Side-chain chemistry at an antibody interface with a DUF6957 family protein

How can an antibody cover exposed hydrophobic side chains while satisfying the charged and polar groups around them? This site on a DUF6957 family protein from Pseudoalteromonas poses that problem: its helices and loops display tryptophan and methionine among histidine, arginine and acidic residues. Every structure and outcome described here is computed, not measured.

Target: MKHNPFVASHFLLNGESVGLGCKDNSWHKLMRFCGELDPNLPVNVVKDWLWVNVKFDAVGQKFGPSYLIWSNNVIWSHDELPNVRSKLFVKCHKRCVFEAEDGFYILVGDGRLQDMRLIF

Starting antibody Fv: VH: QVQLQQSGPELEKPGASVKISCKASGYDFTKRFMNWVKQSHGKSLEWIGLIFPEFDDPSYNQKFRGKATLTVDKSSSTAYMDLLSLTSEDSAVYFCARFVGHTGSFLYWGSGTPVTVSS VL: DIELTQSPAIMSASPGEKVTMTCSASSSRYFMHWYQQKSGTSPKRWIYDISNLASGVPGRFSGSGSGNSYSLTISSVEAEDDATYYCQQAGLFFSTFGSGTKVEIK

Folding the sequences together gives this model.
Amino acid sequence: MKHNPFVASHFLLNGESVGLGCKDNSWHKLMRFCGELDPNLPVNVVKDWLWVNVKFDAVGQKFGPSYLIWSNNVIWSHDELPNVRSKLFVKCHKRCVFEAEDGFYILVGDGRLQDMRLIF
Amino acid sequence: QVQLQQSGPELEKPGASVKISCKASGYDFTKRFMNWVKQSHGKSLEWIGLIFPEFDDPSYNQKFRGKATLTVDKSSSTAYMDLLSLTSEDSAVYFCARFVGHTGSFLYWGSGTPVTVSS
Amino acid sequence: DIELTQSPAIMSASPGEKVTMTCSASSSRYFMHWYQQKSGTSPKRWIYDISNLASGVPGRFSGSGSGNSYSLTISSVEAEDDATYYCQQAGLFFSTFGSGTKVEIK
């Protein structure tokens, strides 16, 4: 039987506020900050973002928390992307810059927690 | 279809100021950085700085702080560069340019604005 | 401060020759890009992200390198390759260029 790893993870009805993010009029300064941290990583500016907490089945699990940023409301990106799905979390800076393995995600306004359970 | 149209040649005296323009078309001007580059005769290209038009937020190469001032007019999709207190060392061709992607390569260039400073 | 050193400053080649020019970078943290400029014209993006040819660039051009040393190679030069080639390293909020390599086709 094939597992659909996203079937069990959809919790749209009760997403809690994350309590992170920057104001709408301040994200351009954060772009400069990201460039100073790592000039070779792309920068994405997102609104209405989900802080996704990826949980694995307990069998064989030795992982710490795995976080992603998902958003369908991209304010700015290098390639005018309509949506983003980050790779794994590295660090959060200034309570509003999500550094992922694939780039920076500047979080505008508050976002929602989203738990996702992957079944392998 | 992206085009950067620059103002024409300038001839000025030492000590004067000059304002050159770069009119953008074919993309959302407010959402992309505009860069300026100097090329003196017999010398390499020098990056002057950039501006993000949506926030009117310039950033300069330290060498050009106090020499160049970058501004925009969002309603006309036009970037401007003012050169102050001109000397013969400011004689050059000045380009506007726009990078594509996150690694800063300049795909789009204006045709260049020659500035000659002589008395 | 990022410094780029291009070599040689000037080279001559006959049609059909292989030519290689180099760009030494003081930093290995940034991608290398290359531009072709003919007299009286704007620079054209030629190679980006080390080895990607820009649209319309002939296949005889290649870029390579890693760390602090990068090269642009023309496998068999043609008369239209007579130009100056500049290397560049950049990030979102800075850019720096090499001094250029002028290629003269005999």

Numbering is sequential along each chain. Binder residues are marked VH or VL, and each mutant is compared with the parent, the best design so far.

1. A change is made to the binder: VH P58E/VL G91T. The predicted outcome for binding is essentially no change. Neither original residue has a lasting target contact, whereas VH Glu58 grazes target Arg32 and VL Thr91 rests against target Pro39. Added contact need not bring a gain, and the parent stays.

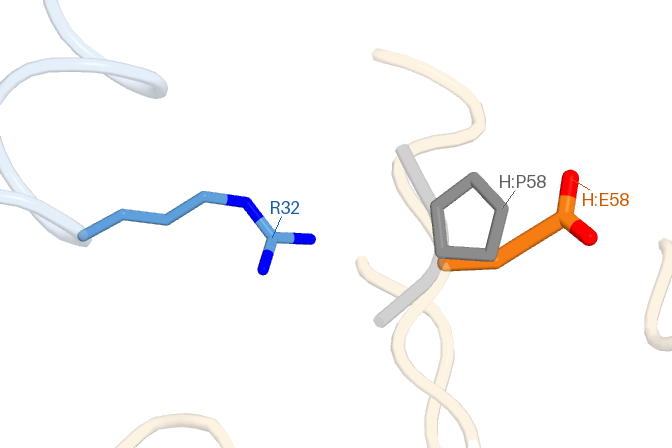
VH P58E beside target Arg32, with the old side chain gray, the new one orange and the target's residues blue. In every panel, a dashed line is a polar contact in that particular model; the text goes by what most predictions agree on, which may be fewer bonds.

2. There is reason to expect that VH G101N/VL G91L makes binding much weaker. In the parent, the backbone of VH Gly101 hydrogen-bonds to target His78, but the mutant cannot be placed reliably on the target. Replacing both glycines may crowd the interface or distort the loops, and either mutation could be responsible. Neither is kept.

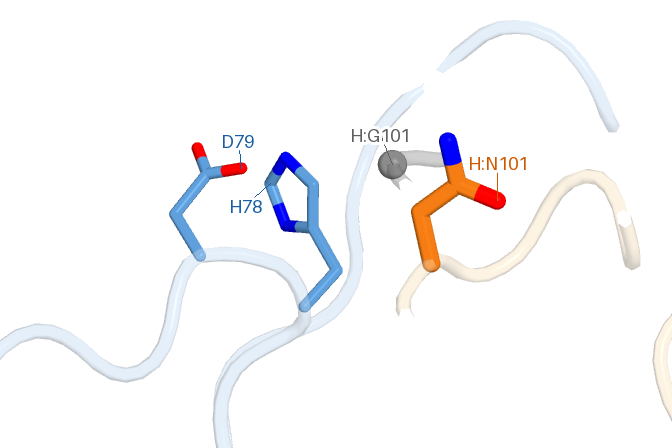
VH G101N with target His78 and Asp79.

3. When VH F55W/H102Y is introduced into the parent, predicted binding is weakened. VH Phe55 originally lies against target Trp27 and His28, while VH His102 fits against target Asn40, Leu41, Pro42 and His78 and hydrogen-bonds to the Asn40 backbone. The larger rings may not fit, but the mutant's placement is too uncertain to tell. The parent is retained.

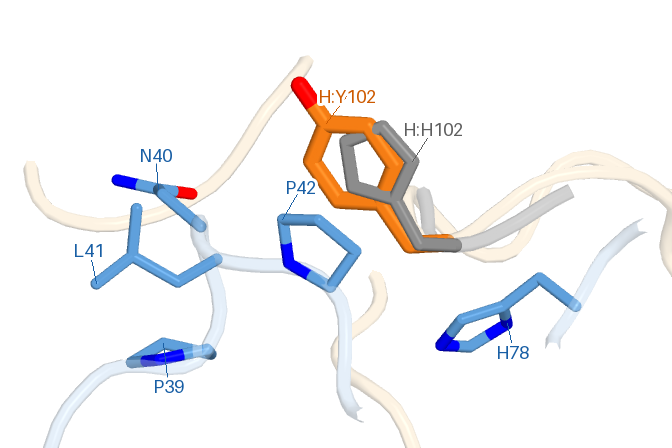
VH H102Y with target Pro39, Asn40, Leu41, Pro42 and His78.

4. VH G101D/VL F93I yields a binder expected to grip the target far less firmly than the parent, and it is set aside. The mutations put a charge where VH Gly101 bonds to target His78 and remove the VL ring that lies on target Met31 and Arg32. Either could be costly, and no dependable model of the complex emerges to separate them.

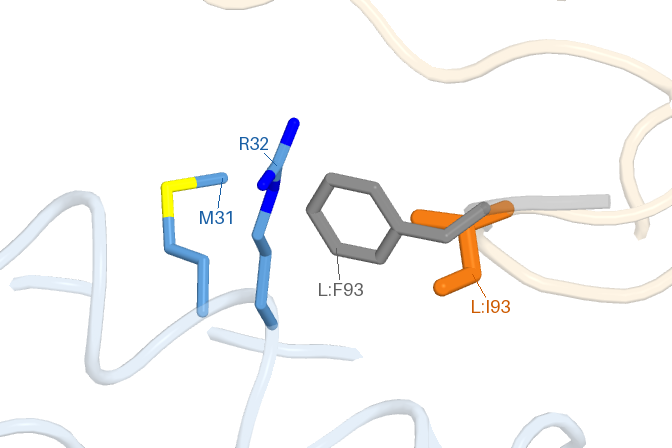
VL F93I with target Met31 and Arg32.

5. Here VL F31V/G91S raises predicted binding, and the mutant becomes the parent. VL Phe31 sits against target Asn40, which the smaller valine only brushes. VL Ser91 just reaches target Pro39, and elsewhere VH Lys31 gains packing against target Trp76. Removing a bulky ring beside a polar loop may let the antibody settle better, although the serine could also contribute.

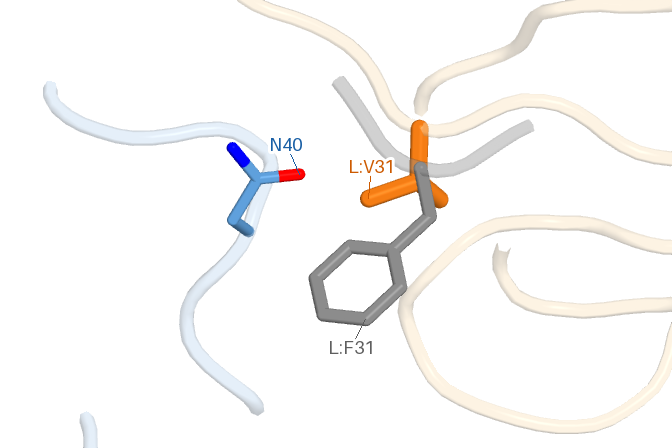
VL F31V with target Asn40.

6. The next change is VL V31L, and the computed outcome for binding is about the same. Leucine restores the packing against target Asn40 that valine scarcely makes, which suggests that this contact is worth little in itself. Valine stays.

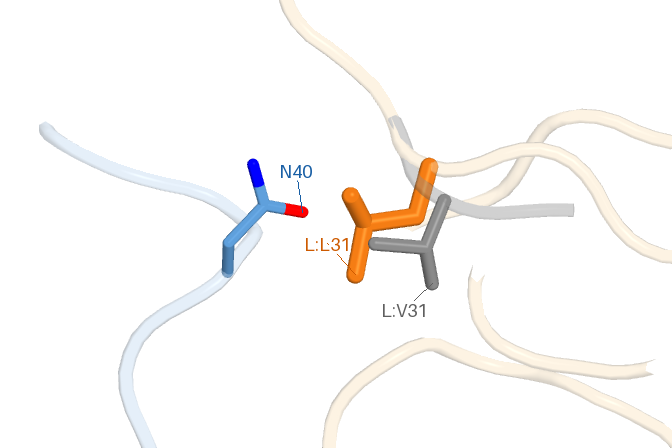
VL V31L with target Asn40.

7. We can expect VH F99P/VL F93Y to make binding stronger, and both mutations are carried forward. VL Tyr93 covers target Met31 and Arg32 as phenylalanine does, and neighbouring VL Leu92 now meets target Trp76. Neither residue at VH 99 contacts the target consistently. Proline may shape its loop favorably, and the tyrosine hydroxyl may suit the partly polar surface, but their effects cannot be separated.

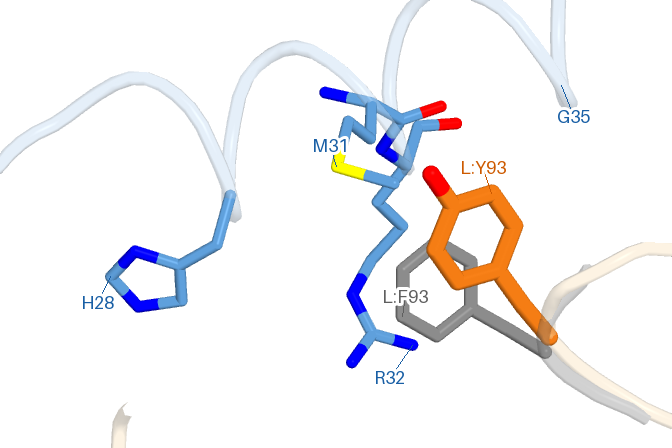
VL F93Y with target His28, Met31, Arg32 and Gly35.

8. When VH R32N/H102K is introduced, modelled binding is weakened. VH Arg32 forms a salt bridge with target Glu80 and a hydrogen bond to the backbone of target Ser77; the short, neutral asparagine makes neither. VH Lys102 still meets target Pro42 and His78 but loses histidine's contacts with target Asn40 and Leu41. Elsewhere, VH Gly101 regains a hydrogen bond to target His78, while VH Ser59 loses one to target Arg32. The lost polar contacts plausibly explain the decline, and the parent stands.

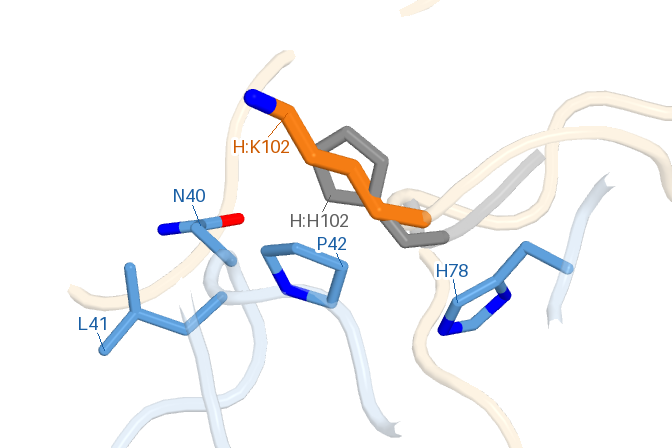
VH H102K with target Asn40, Leu41, Pro42 and His78.

9. VH E54N/L107P gives a binder predicted to hold the target less firmly, so it is dropped. Neither original residue engages the target steadily, nor does the proline, and VH Asn54 only skims target Trp27. VH Arg32 even gains packing against target Glu80, and VH Gly101 a hydrogen bond to target His78. The contacts do not explain this result.

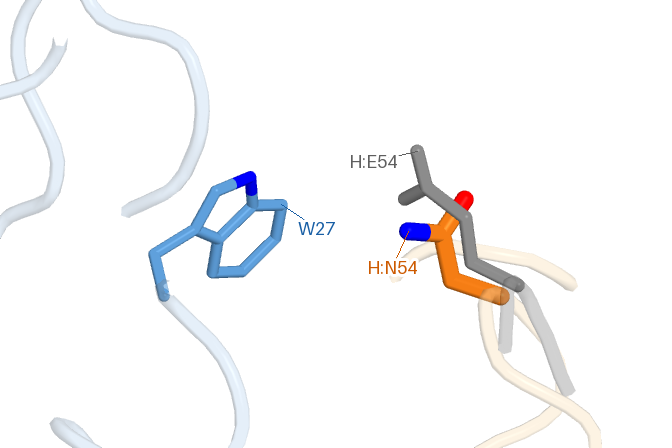
VH E54N with target Trp27.

10. Here VH F52P/VL Y93D sharply lowers predicted binding and is not kept. In the parent, VH Phe52 lies against target Trp27 and Trp76, and VL Tyr93 against target Met31 and Arg32. The mutant finds no reliable bound arrangement. Stripping both rings from this largely hydrophobic patch is a likely cause, though proline may also disturb the backbone.

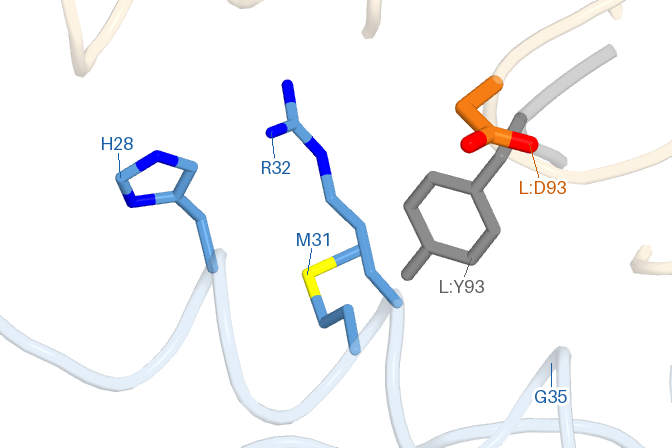
VL Y93D with target His28, Met31, Arg32 and Gly35.

11. The binder receives VH K31M/G101S, and the prediction is little or no change in binding. VH Met31 preserves lysine's packing and backbone hydrogen bond with target Trp76 and also reaches target Trp27. VH Ser101, like the parent's glycine, only grazes target His78. Hydrogen bonds appear from VH Asp57 to target His28 and from the VH His102 backbone to target His78, without a net benefit. The pair is tolerated but not adopted.

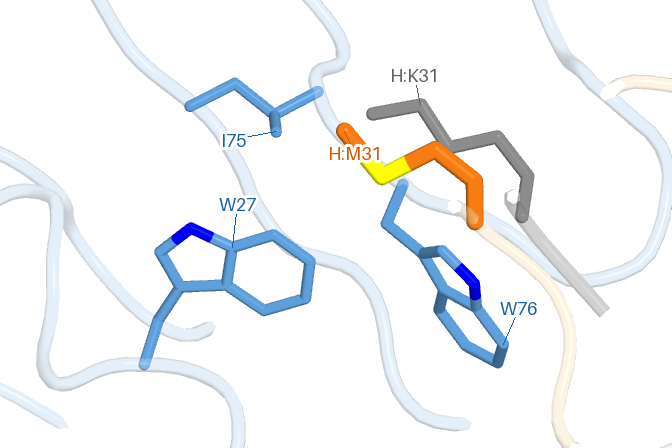
VH K31M with target Trp27, Ile75 and Trp76.

12. There is reason to expect that VH P58T strengthens binding, and this mutant becomes the parent. Where proline makes no lasting contact, the threonine backbone hydrogen-bonds to target Arg32, and adjacent VH Asp57 gains a salt bridge to the same arginine. Threonine probably helps this segment align with it. Simply removing proline may not suffice, since glutamate here brought no gain, albeit in an earlier parent and with a second mutation.

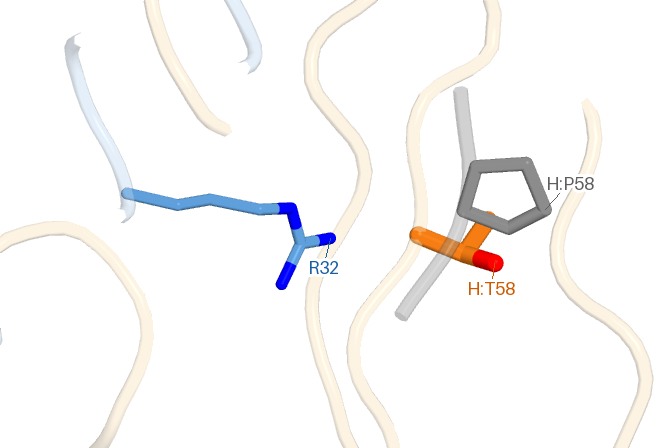
VH P58T with target Arg32.

13. With VH F55L/T103K in the parent, computed binding is weakened, and the pair is discarded. VH Leu55 keeps phenylalanine's contact with target His28 but not with target Trp27. VH Lys103 meets target Asn40 more fully than threonine does. However, VH Phe52 and Asp57 lose their packing against target His28, and VL Arg29 loses its hydrogen bond to the backbone of target Leu37. The ring may help seat its loop, though the lysine could share the blame.

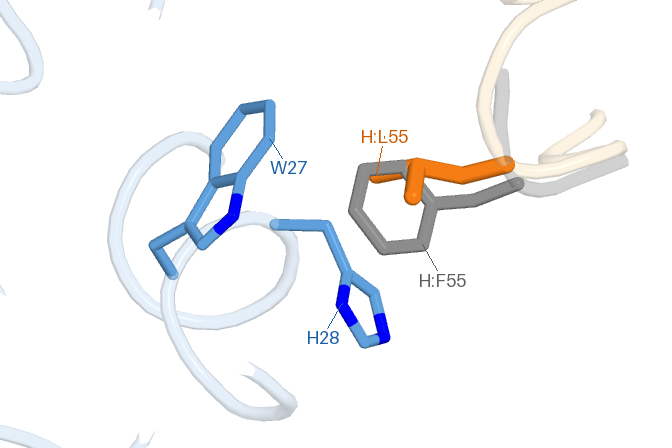
VH F55L with target Trp27 and His28.

14. VH D28T yields a binder expected to grip the target about as firmly as the parent. VH Asp28 sits near the similarly charged target Glu80, which the neutral threonine only brushes. Any repulsion relieved is apparently small, perhaps because water screens it. Aspartate stays.

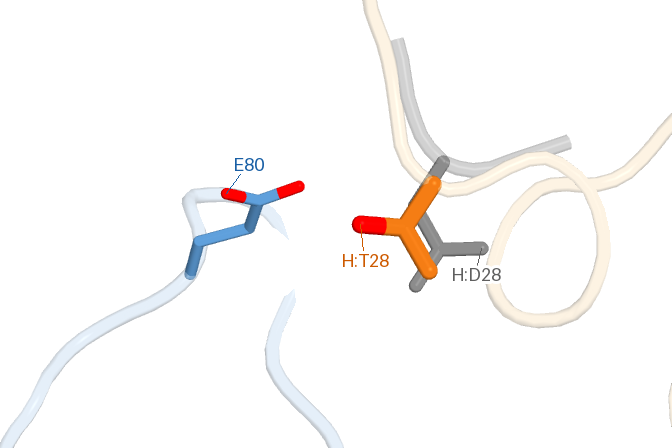
VH D28T with target Glu80.

15. Here VH M34I keeps predicted binding steady. Neither side chain has a persistent target contact, so this exchange of hydrophobic residues probably leaves the interface undisturbed. The parent is unchanged.

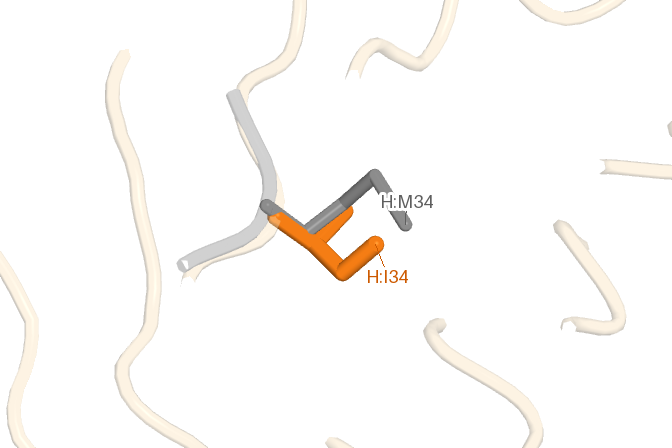
VH M34I, with no target residue near enough to be drawn.

The best design carries VH P58T/F99P and VL F31V/G91S/F93Y. It is predicted to bind far better than the starting antibody, with moderate confidence in the modelled interface.

Final design: VH: QVQLQQSGPELEKPGASVKISCKASGYDFTKRFMNWVKQSHGKSLEWIGLIFPEFDDTSYNQKFRGKATLTVDKSSSTAYMDLLSLTSEDSAVYFCARPVGHTGSFLYWGSGTPVTVSS VL: DIELTQSPAIMSASPGEKVTMTCSASSSRYVMHWYQQKSGTSPKRWIYDISNLASGVPGRFSGSGSGNSYSLTISSVEAEDDATYYCQQASLYFSTFGSGTKVEIK

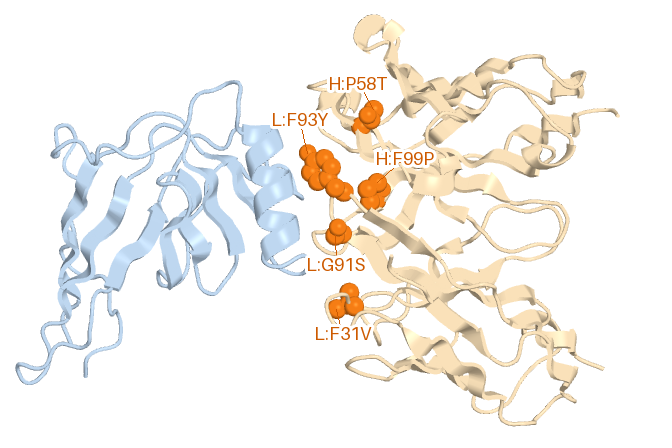
The final complex, with the target pale blue, the binder pale orange and the side chains that differ from the start as orange spheres.

What does this target want from a binder? The predictions favor hydrophobic, mostly aromatic cover over target Trp27, His28, Met31 and Trp76, supplied by VH Phe33, Phe52 and Phe55 and by VL Leu92 and Tyr93. In the final model, that tyrosine also hydrogen-bonds to the backbone of target His28.

Around this patch, they favor well-placed polar partners: VH Arg32 for target Ser77 and Glu80, VH Asp57 and the VH Thr58 backbone for target Arg32, and VH His102 and VL Arg29 for the loop around target Asn40. VH 31 accepts lysine or methionine, and VL 31 valine or leucine. Small residues appear to suit VH 101 and VL 91.

The predictions discourage removing the rings at VH 52 and VL 93, resizing VH Phe55, replacing VH Arg32 or His102, putting asparagine or aspartate at VH 101, and introducing VH E54N/L107P. Each warning rests on paired mutations, so it applies most securely to the combinations tried.